Interviewer: The target is 5-hydroxyisourate hydrolase from an unclassified Pseudoalteromonas, with this sequence: MSKSPITTHILDTSTGKPAANVAVKLFKLTNNEWVQLTQGKTDSDGRITDWLNTEVEFATYKLVFDLDSYYQNQPTPAFYPEAQITFRLQDTKHHHIPLLLSPFGYSTYRGS
The starting binder is an antibody Fv with a heavy chain (HC) and a light chain (LC), each numbered straight along its sequence: VH: EVQLVQSGAEVKKPGESLKISCKGSGYDFKYHAMHWVRQAPGQRLEWMGSILYYMDLTAYNQKFKDRFVFSLDTSVSTAYLQISSLKAEDTAVYYCARQLNDRMDYWGQGTTVTVSS VL: DIQMTQSPSSVSASVGDRVTITCSASQGIGIALNWYQQKPGKAPKLLIYHASNLQSGVPSRFSGSGSGTDFTLTISSLQPEDFATYYCQYHLLMIATFGGGTKLEIK

Predicted complex (target, then binder):
């Protein structure tokens, strides 16, 4: 199975390990409303690569990461209960949306 | 045990290039950012930037974006700092440091670089 | 850009003294502040992370406090091995900035 057109991966810098089993939802902005397209959980390498099997439109999308459920068994309490990343698809290339976590911050960037 | 071992001291002339290595062991090299820190003689620590394999991410302090290049070879768990067009002001000790969380918990021994005519 | 200002730039003290070193950030950084010790000719060593947490293996005479913009490193009873230069550092994710350092000298 080829990769989905939108993928993500998560690194937890507090452990130096990929963040596995993080629940993530993908939304598309349709008629000024967020419509959920799919959801999944990150695998043992901290990735979601195969959760959407349809072609995507040039539109605005949002990823919502459930950080509370991830941190429930961690020694460090979560400061951010969730992370949301809104982005545009502006070409037909595969879009990889990463999340870098620390206890007191998170960041994203556009991967190559 | 986590260790970072850097390449040996370098004596260079202005205009030359060099490449400092930093070999990590005792941890999963791909998932920890590696930082580079410079210290000129008698001066403060100066953060140069960082590089992280897993996220394909490199961050440079703006001061060092021009002649300084970070790279990785994960097959040998080694980070590299390449400096081109060396100037006398590049004389310093260069450290690599491993990131865990938001801190630099292990450091290399430092590589002394002397640039003189 | 966040700038870190340490004071004093140097201090002379005797074994057994209590020493306080301060660090100020140019804007609020929460608790994203670390402290390092560096002896001449040696790499820095992490002492305190997230403002107040003692790194494993660091003696309990070292302590850190503060949040927001103002931070303090305290050594409660100086030992001969504590004469060194101390650096504060803002660090969040891939970005870091060091303070100017405080040299602690034997009197």
């Amino acid at each position: 199975m080829s990769k989905s057109p939108i993928t993500t991966h998560i690194l937890d810098t507090s452990t130096g390990k990929p963040a596995a089993n993080v629940a993530v939802k993908l939304f598309k902005l349709t008629n000024n409303e967020w419509v959920q397209l799919t959801q999944g959980k990150t695998d043992s390498d901290g990735r979601i690569t195969d959760w959407l099997n349809t072609e995507v439109e040039f539109a605005t999308y949002k990823l919502v990461f459930d950080l509370d459920s991830y941190y429930q068994n961690q020694p460090t309490p979560a400061f951010y209960p969730e992370a949301q990343i809104t982005f545009r698809l502006q070409d037909t290339k595969h879009h990889h949306i990463p999340l870098l976590l620390s206890p007191f911050g998170y960041s994203t960037y556009r991967g190559s | 045990e986590v260790q970072l071992v850097q390449s040996g001291a370098e004596v260079k002339k202005p205009g030359e290039s060099l490449k400092i290595s930093c070999k990590g062991s005792g941890y999963d090299f791909k998932y920890h950012a590696m930082h580079w820190v410079r210290q000129a003689p008698g001066q403060r620590l100066e953060w140069m930037g960082s590089i992280l394999y897993y996220m394909d991410l490199t961050a440079y302090n703006q001061k060092f974006k021009d002649r300084f290049v970070f790279s990785l070879d994960t097959s040998v768990s080694t980070a590299y700092l390449q400096i081109s067009s060396l100037k006398a002001e590049d004389t310093a000790v260069y450290y690599c440091a491993r990131q865990l969380n938001d801190r630099m918990d292990y450091w290399g021994q430092g590589t002394t670089v002397t640039v003189s005519s | 850009d966040i700038q870190m200002t340490q004071s004093p730039s140097s201090v002379s003290a005797s074994v057994g003294d209590r020493v306080t070193i301060t660090c100020s950030a140019s804007q609020g950084i929460g608790i994203a502040l670390n402290w390092y010790q560096q002896k001449p000719g040696k790499a820095p060593k992490l002492l305190i992370y997230h403002a107040s947490n003692l790194q494993s293996g660091v003696p309990s005479r070292f302590s850190g406090s503060g949040s927001g913009t103002d931070f303090t490193l305290t050594i409660s009873s100086l030992q001969p091995e504590d004469f060194a230069t101390y650096y504060c550092q803002y660090h969040l994710l891939m970005i870091a900035t060091f303070g100017g350092g405080t040299k602690l000298e034997i009197k």
Every structure and every effect on binding discussed here is computed by a prediction model, not measured in a laboratory. The first variant pairs HC His32→Leu with HC Tyr54→Gly. Would these edits tighten or loosen the grip on the target?

Designer: His32, in CDR-H1, rests against target Gly16. Tyr54, in CDR-H2, lies against target His9, Leu11 and Pro18, and its side chain hydrogen-bonds to the backbone of Asp45. The prediction is that the pair tightens the grip. Leu32 stays on Gly16, while Gly54 only grazes His9 and Arg47. Nearby, HC Tyr31 gains packing and a hydrogen bond with His9, and HC Leu52 reaches Leu100. Perhaps the small glycine leaves Tyr31 more room, though the two edits are not separated. Both join the baseline.

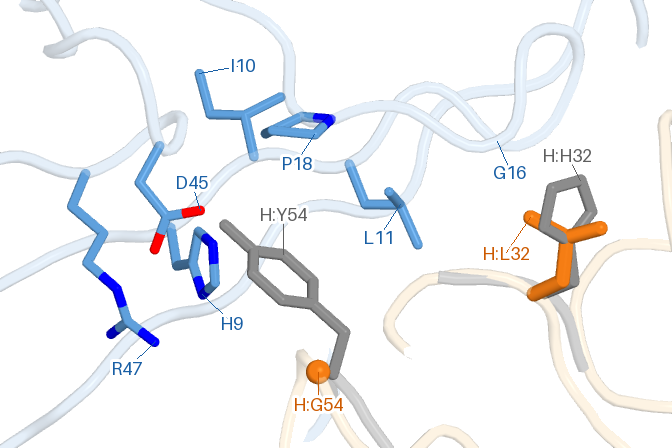
HC His32→Leu and HC Tyr54→Gly, with old side chains in gray, new ones in orange and target residues in blue, including His9, Leu11, Gly16, Pro18, Asp45 and Arg47. Here and below, any dashes link polar atoms that lie close in one sampled model; the text goes by what most predictions agree on, which may be fewer bonds.

Interviewer: Next come HC Tyr31→Asp and HC Leu57→Pro. Does this variant hold on to the target more tightly?

Designer: Tyr31, in CDR-H1, hydrogen-bonds to target His9 and Asp45 and packs against His9, Leu11 and Pro18. Leu57, in CDR-H2, sits on Leu100 and Tyr109. Seemingly not; the predicted grip loosens greatly. The modelled complex is too uncertain to give new contacts for either residue. A likely factor is charge: Asp31 would put a negative group near the target's own Asp45, and it has no ring to cover Leu11 and Pro18. Proline's share is unknown. The baseline stays as it was.

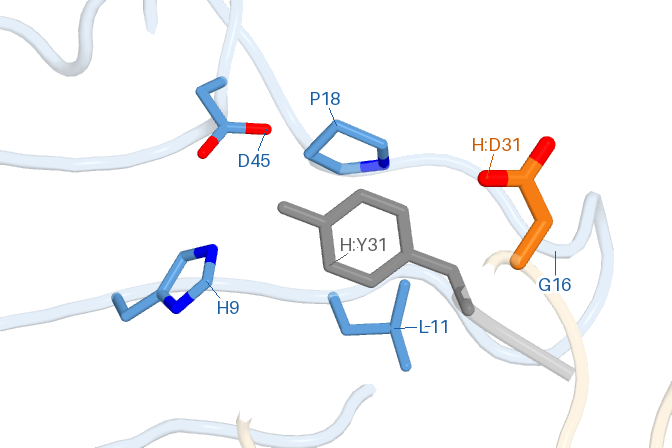
HC Tyr31→Asp laid onto the earlier design's pose, near target His9, Leu11, Gly16, Pro18 and Asp45.

Interviewer: Now a triple: HC Tyr31→Pro, HC Leu100→Ala and HC Asn101→Ala. Does it strengthen the binding of the binder to the target?

Designer: Tyr31 has the His9, Asp45, Leu11 and Pro18 contacts just described. In CDR-H3, Leu100 rests on target Thr15, and Asn101 touches Ser14 and shares a backbone-to-backbone hydrogen bond with Thr13. No, predicted binding gets much weaker, and again no contacts can be read reliably. All three edits remove side-chain bulk, and proline also lacks tyrosine's hydroxyl, so lost contact area is a reasonable guess. Which edit matters most can't be told. The baseline is unchanged.

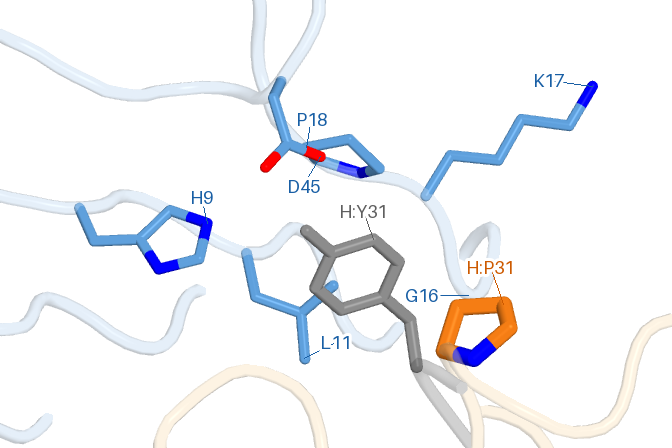
HC Tyr31→Pro laid onto the earlier design's pose, near target His9, Leu11, Gly16, Lys17, Pro18 and Asp45.

Interviewer: The next variant has HC Leu57→Tyr and LC Leu93→Ile. Could you describe how it fares against the target compared with the baseline?

Designer: Leu57 lies on target Leu100 and Tyr109. LC Leu93, in CDR-L3, packs against Leu100, Leu101, Ser102, Tyr106 and Ser107. It fares better, by prediction. Tyr57 keeps both of its neighbors, and Ile93 keeps Leu100, Ser102 and Tyr106 but leaves Leu101 and Ser107. A few other contacts drop away too, including LC Met94 on Leu100, so the contacts don't explain the gain. Both edits are carried forward.

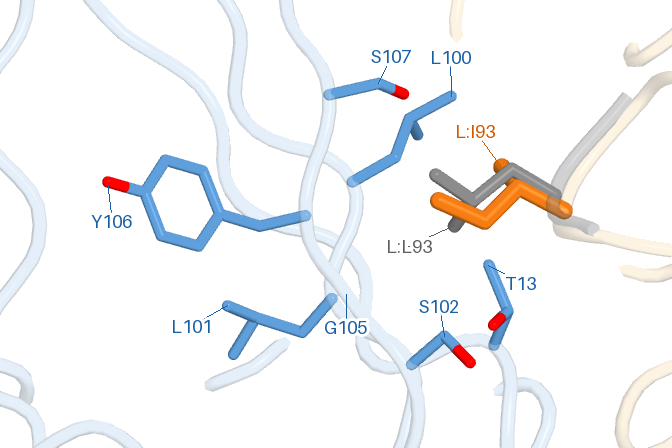
LC Leu93→Ile near target Thr13, Leu100, Leu101, Ser102, Gly105, Tyr106 and Ser107.

Interviewer: Staying on the light chain, explain what LC Ile31→Val together with LC Ile93→Phe does to the binding of the binder.

Designer: Ile31, in CDR-L1, packs on target Phe104, and Ile93 touches Leu100, Ser102 and Tyr106. The pair severely impairs binding in the model, and the new contacts are too uncertain to describe. Valine is only slightly smaller than isoleucine, whereas phenylalanine is much bulkier, so Phe93 may be too large for its place. That is an inference, as the edits come together. Neither is kept.

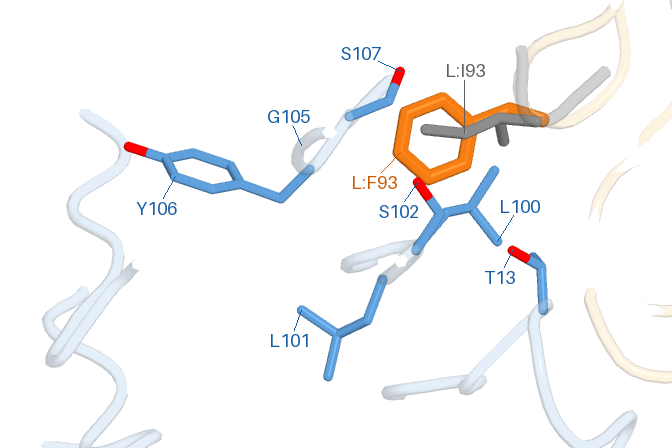
LC Ile93→Phe near target Thr13, Leu100, Leu101, Ser102, Gly105, Tyr106 and Ser107.

Interviewer: Then HC Met55→His with HC Tyr57→Leu, both in CDR-H2. Is that something I'd regret ordering, binding-wise?

Designer: Met55 nestles against target His9, Leu11 and Leu100, and its backbone hydrogen-bonds to Tyr109. Tyr57 covers Leu100 and Tyr109. Probably; predicted binding gets much worse, with no dependable view of the new contacts. Histidine is more polar than methionine, which suits the leucines there less well. The other edit restores the starting design's Leu57, and its share can't be separated. The baseline stands.

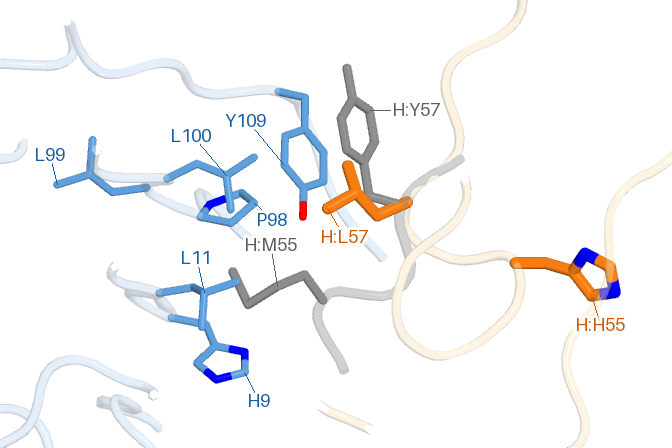
HC Met55→His and HC Tyr57→Leu laid onto the earlier design's pose, near target His9, Leu11, Pro98, Leu99, Leu100 and Tyr109.

Interviewer: Here is HC Tyr31→His combined with HC Met55→Ser. Would these edits tighten or loosen the grip on the target?

Designer: In this baseline Tyr31 packs on target His9, Leu11 and Pro18 and hydrogen-bonds to Asp45. Met55 has the contacts I just gave. Loosen it, and by a wide margin, according to the prediction. The model settles on no clear set of replacement contacts. Both new side chains are smaller and more polar than the old ones, a poor match for Leu11, which both old residues touch. The variant is set aside.

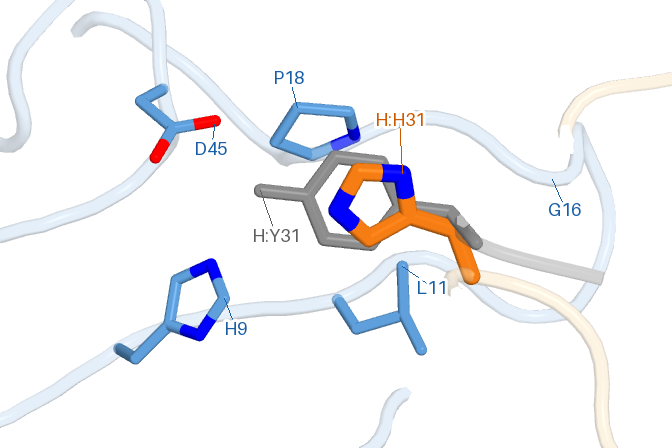
HC Tyr31→His near target His9, Leu11, Gly16, Pro18 and Asp45.

Interviewer: Another triple: HC Leu32→His, HC Tyr57→Leu and HC Asp102→Leu. Does this variant hold on to the target more tightly?

Designer: Leu32 rests on target Gly16, Tyr57 on Leu100 and Tyr109, and Asp102, in CDR-H3, hydrogen-bonds to target Ser102. Seemingly not; its predicted grip is far looser, and its contacts can't be trusted enough to list. The first two edits return to starting residues. The third is new, and leucine's side chain cannot hydrogen-bond to Ser102, which may be the main cost. The trial doesn't isolate it. The baseline remains.

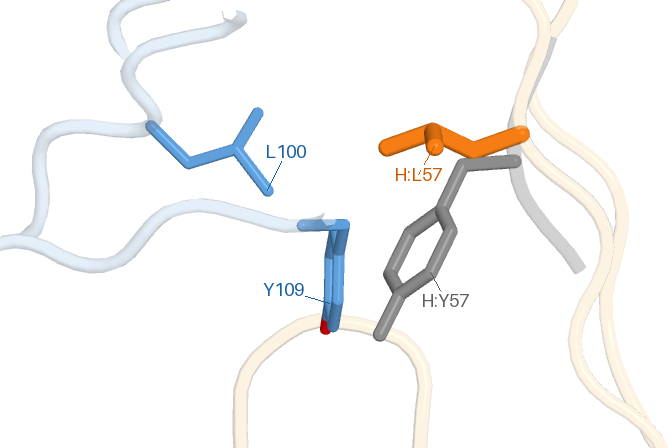
HC Tyr57→Leu near target Leu100 and Tyr109.

Interviewer: What about HC Gly54→Tyr with HC Met55→Phe: does it strengthen the binding of the binder to the target?

Designer: Gly54 only brushes target His9 and Arg47, while Met55 packs on His9, Leu11 and Leu100 and holds Tyr109 through its backbone. No, binding gets much weaker in the prediction. This time the contacts are readable, and they look generous. Tyr54 regains His9, Leu11, Pro18 and the backbone of Asp45, and Phe55 covers His9, Leu11, Pro98, Leu100 and Tyr109. But the backbone hydrogen bond to Tyr109 is gone, and HC Tyr31 no longer packs on His9. Two large rings side by side may crowd Tyr31. Neither edit is adopted.

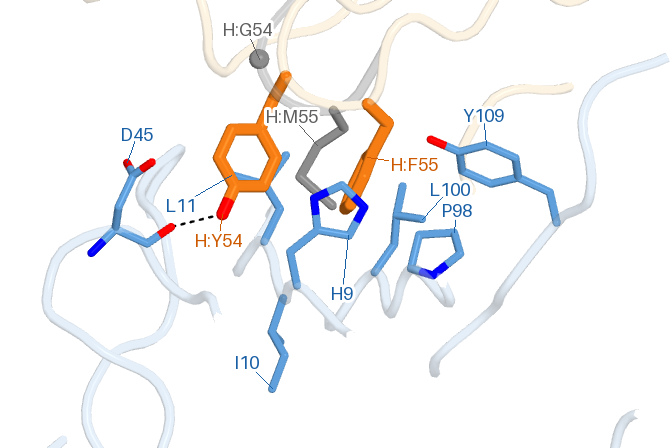
HC Met55→Phe and HC Gly54→Tyr near target His9, Ile10, Leu11, Asp45, Pro98, Leu100 and Tyr109.

Interviewer: Next, HC Asp102→Ser and LC Ile93→Asn. Could you describe how this variant fares compared with the baseline?

Designer: HC Asp102 hydrogen-bonds to target Ser102, and LC Ile93 packs on Leu100, Ser102 and Tyr106. It fares much worse, the model predicts, without a pose firm enough to show new contacts. Serine is shorter than aspartate and uncharged, and asparagine gives up isoleucine's greasy surface beside Leu100. Either could contribute. The baseline holds.

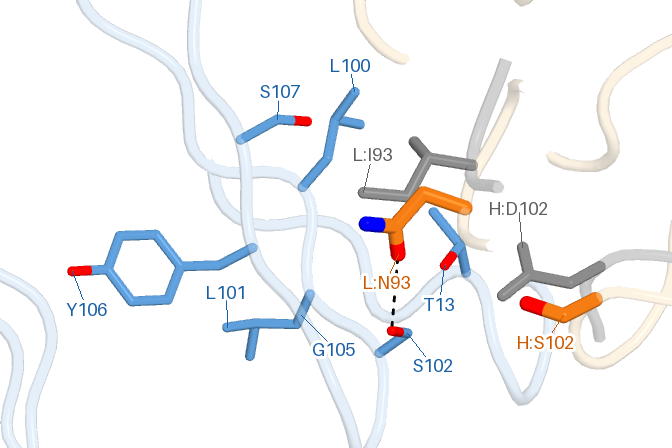
LC Ile93→Asn and HC Asp102→Ser near target Thr13, Leu100, Leu101, Ser102, Gly105, Tyr106 and Ser107.

Interviewer: Explain what HC Tyr31→Asn plus HC Asp56→Ala does to the binding of the binder.

Designer: Tyr31 packs on target His9, Leu11 and Pro18 with a hydrogen bond to Asp45. Asp56, in CDR-H2, hydrogen-bonds to Ser112. Together the edits sharply impair predicted binding, and the replacement contacts stay unclear. Asparagine is polar but has no ring, and alanine's side chain cannot hydrogen-bond to Ser112, so both sites plausibly lose something. Neither edit goes forward.

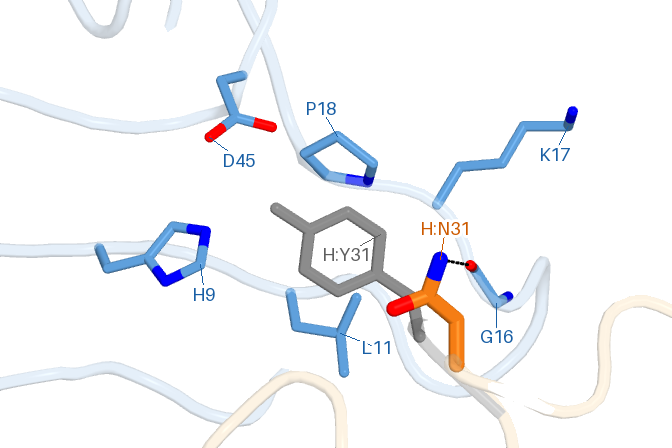
HC Tyr31→Asn near target His9, Leu11, Gly16, Lys17, Pro18 and Asp45.

Interviewer: Now HC Leu32→Gln, LC Leu92→Phe and LC Ile93→His. Is this variant something I'd regret ordering, binding-wise?

Designer: HC Leu32 sits on target Gly16, LC Leu92 on Phe104, and LC Ile93 on Leu100, Ser102 and Tyr106. No, it improves predicted binding. Gln32 merely skims Thr15 and Gly16. Phe92 spreads over Phe104, Gly105 and Tyr106. His93 packs on Thr13, Leu100, Leu101 and Tyr106 and hydrogen-bonds to Ser102 and Ser107. In exchange, HC Asp102 swaps its hydrogen bond with Ser102 for packing on Phe104. A ring that can also hydrogen-bond plausibly suits this mix of leucines and serines, but the three edits are not separated. All of them enter the baseline.

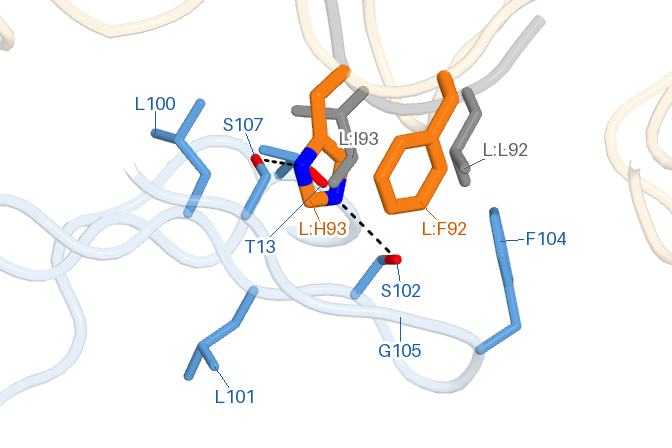
LC Ile93→His and LC Leu92→Phe near target Thr13, Leu100, Leu101, Ser102, Phe104, Gly105 and Ser107.

Interviewer: Then HC Tyr57→Lys with LC Ala32→Tyr. Would these edits tighten or loosen the grip on the target?

Designer: HC Tyr57 packs on target Leu100 and Tyr109, and LC Ala32, in CDR-L1, just reaches Phe104. Loosen it, heavily, in the model's estimate, and the new contacts can't be resolved. Lysine trades an aromatic ring for a charged, flexible chain, a doubtful partner for Leu100. The light-chain edit can't be judged from this pairing. The baseline doesn't move.

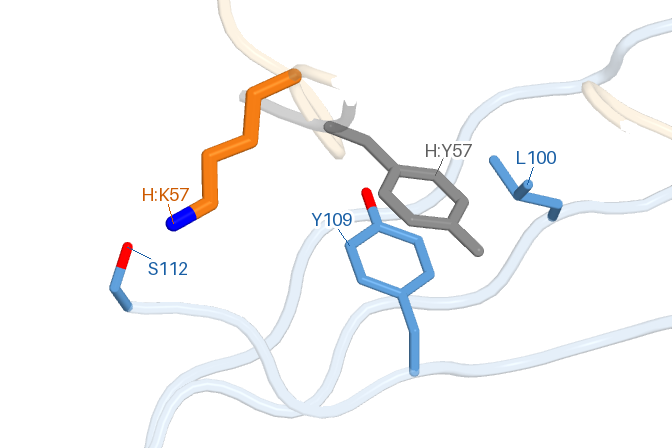
HC Tyr57→Lys laid onto the earlier design's pose, near target Leu100, Tyr109 and Ser112.

Interviewer: LC Ala32→Tyr appears again, now with HC Gln99→Gly. Does this variant hold on to the target more tightly?

Designer: Ala32 barely meets target Phe104, and Gln99, in CDR-H3, has no steady contact with the target. Seemingly yes, by prediction. Tyr32 packs on Phe104, and its side chain hydrogen-bonds to that residue's backbone. Gly99 still touches nothing steadily. HC Asp102 recovers its hydrogen bond to Ser102, while LC His50 and LC Phe92 come off Phe104. Tyrosine's ring and hydroxyl offer a likely reason, though Gly99 may help indirectly. This also shifts suspicion for the previous loss toward Lys57. Both edits are kept.

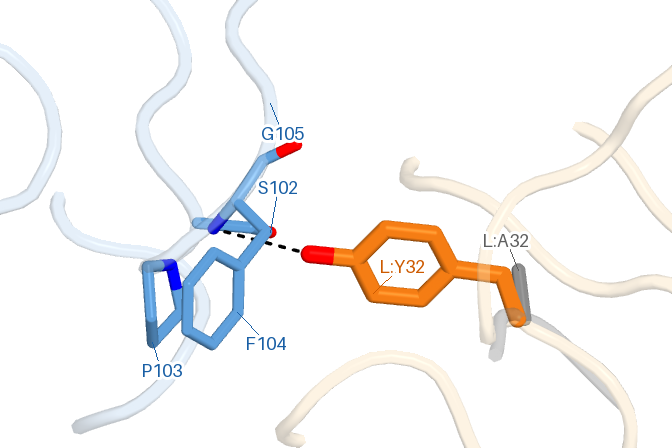
LC Ala32→Tyr near target Ser102, Pro103, Phe104 and Gly105.

Interviewer: Back on the heavy chain: Tyr31→Val, Leu52→Ile and Asn101→Gly. Does this variant strengthen the binding of the binder to the target?

Designer: HC Tyr31 again hydrogen-bonds to both target His9 and Asp45 and packs on His9, Leu11 and Pro18. Leu52, in CDR-H2, rests on Leu11. Asn101 touches Ser14 and pairs backbone to backbone with Thr13. No, predicted binding becomes much weaker, and no reliable contacts emerge. Valine can cover some greasy surface, but it cannot make tyrosine's hydrogen bonds, a probable part of the loss. The other two edits may add to it. The baseline is retained.

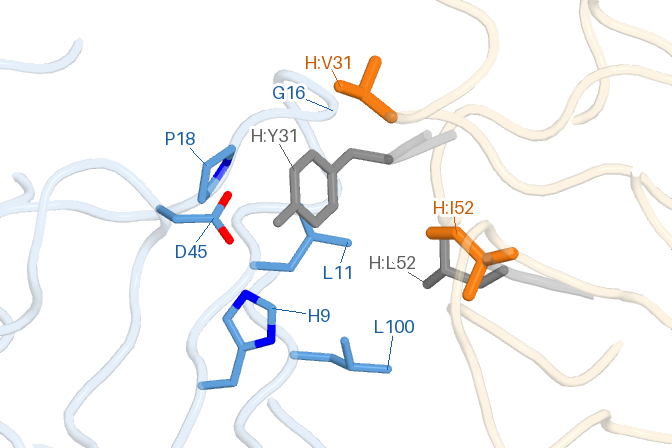
HC Tyr31→Val and HC Leu52→Ile laid onto the earlier design's pose, near target His9, Leu11, Gly16, Pro18, Asp45 and Leu100.

Interviewer: The next set is HC Leu52→Met, HC Gly54→Leu and HC Asp102→Asn. Could you describe how it fares against the baseline?

Designer: Leu52 lies on target Leu11, Gly54 skims His9 and Arg47, and Asp102 hydrogen-bonds to Ser102. It fares much worse, as predicted. Yet Met52 stays on Leu11, Asn102 keeps its hydrogen bond, and Leu54 gains His9 and Pro18. What disappears is around HC Tyr31: its hydrogen bond and packing with His9, and its packing on Leu11. The bulkier Leu54 may be displacing it, but no edit is isolated. None is carried forward.

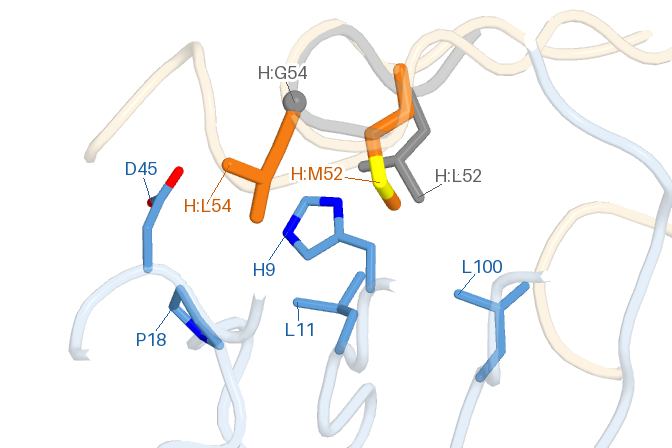
HC Gly54→Leu and HC Leu52→Met near target His9, Leu11, Pro18, Asp45 and Leu100.

Interviewer: Explain what HC Met55→His with LC Tyr32→Ile does to the binding of the binder.

Designer: Met55 packs on target His9, Leu11 and Leu100, with its backbone bonded to Tyr109. LC Tyr32 packs on Phe104 and hydrogen-bonds to its backbone. The pair greatly impairs predicted binding. His55 is left just grazing Ser112, so the whole Met55 cluster is lost. Ile32 still packs on Phe104 but without the hydrogen bond, even as LC Ile31, His50 and Phe92 move onto that residue. HC Tyr31 and Asp56 also lose hydrogen bonds, to His9 and Ser112. Replacing greasy methionine with a more polar side chain is a likely contributor. The baseline stays.

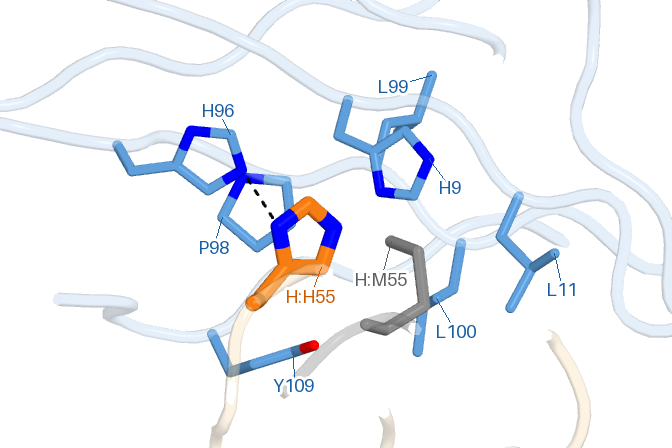
HC Met55→His near target His9, Leu11, His96, Pro98, Leu99, Leu100 and Tyr109.

Interviewer: So which design stands as the overall best?

Designer: The one that brings in HC Gln99→Gly and LC Ala32→Tyr on top of the earlier kept edits. It is predicted to bind far better than the starting design, and its modelled interface is confident. Its sequence is: VH: EVQLVQSGAEVKKPGESLKISCKGSGYDFKYQAMHWVRQAPGQRLEWMGSILYGMDYTAYNQKFKDRFVFSLDTSVSTAYLQISSLKAEDTAVYYCARGLNDRMDYWGQGTTVTVSS VL: DIQMTQSPSSVSASVGDRVTITCSASQGIGIYLNWYQQKPGKAPKLLIYHASNLQSGVPSRFSGSGSGTDFTLTISSLQPEDFATYYCQYHFHMIATFGGGTKLEIK

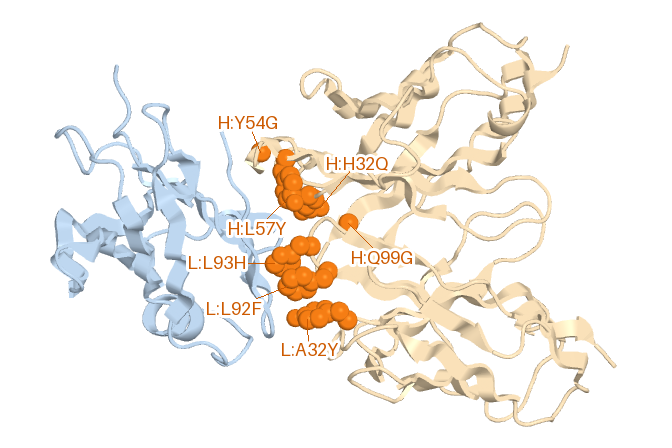
The whole final complex, with the target in pale blue, the binder in pale orange and the side chains that differ from the start as orange spheres.

Interviewer: What does this target want from a binder, then?

Designer: On the heavy chain, the predictions favor tyrosine at 31, where a ring packs on His9, Leu11 and Pro18 and hydrogen bonds reach His9 and Asp45. Asp, Pro, His, Asn and Val all come with large predicted losses, though always beside other edits. Position 55 favors methionine, greasy and flexible, against His9, Leu11 and Leu100; His, Ser and Phe all appear in losing variants. Position 54 seems best left small, since both Tyr and Leu accompany weakened Tyr31 contacts. Position 57 favors an aromatic tyrosine over Leu100 and Tyr109, with lysine and proline looking risky.

Interviewer: And the rest of the interface?

Designer: Keep HC Asp102 for target Ser102. Even Asn, which preserves that hydrogen bond, sits in a much weaker variant, so the contact alone guarantees nothing. Leu52, Asp56 and Asn101 are also safer kept, on thinner evidence. Position 32 of the heavy chain looks tolerant, as both Leu and Gln occur in improved designs.

On the light chain, position 93 favors histidine, which combines a ring with hydrogen bonding among Leu100, Ser102 and Ser107. Phe has only the ring and Asn only the polarity, and both appear in losing variants. Tyrosine at 32 suits Phe104, and phenylalanine at 92 suits Gly105 and Tyr106.

What to avoid, on these predictions, is negative charge near Asp45, polar replacements in the greasy patch around Leu11 and Leu100, and extra bulk that disturbs Tyr31. More contacts don't always mean a stronger predicted grip. Because the edits were nearly always combined, these are leanings to test one at a time.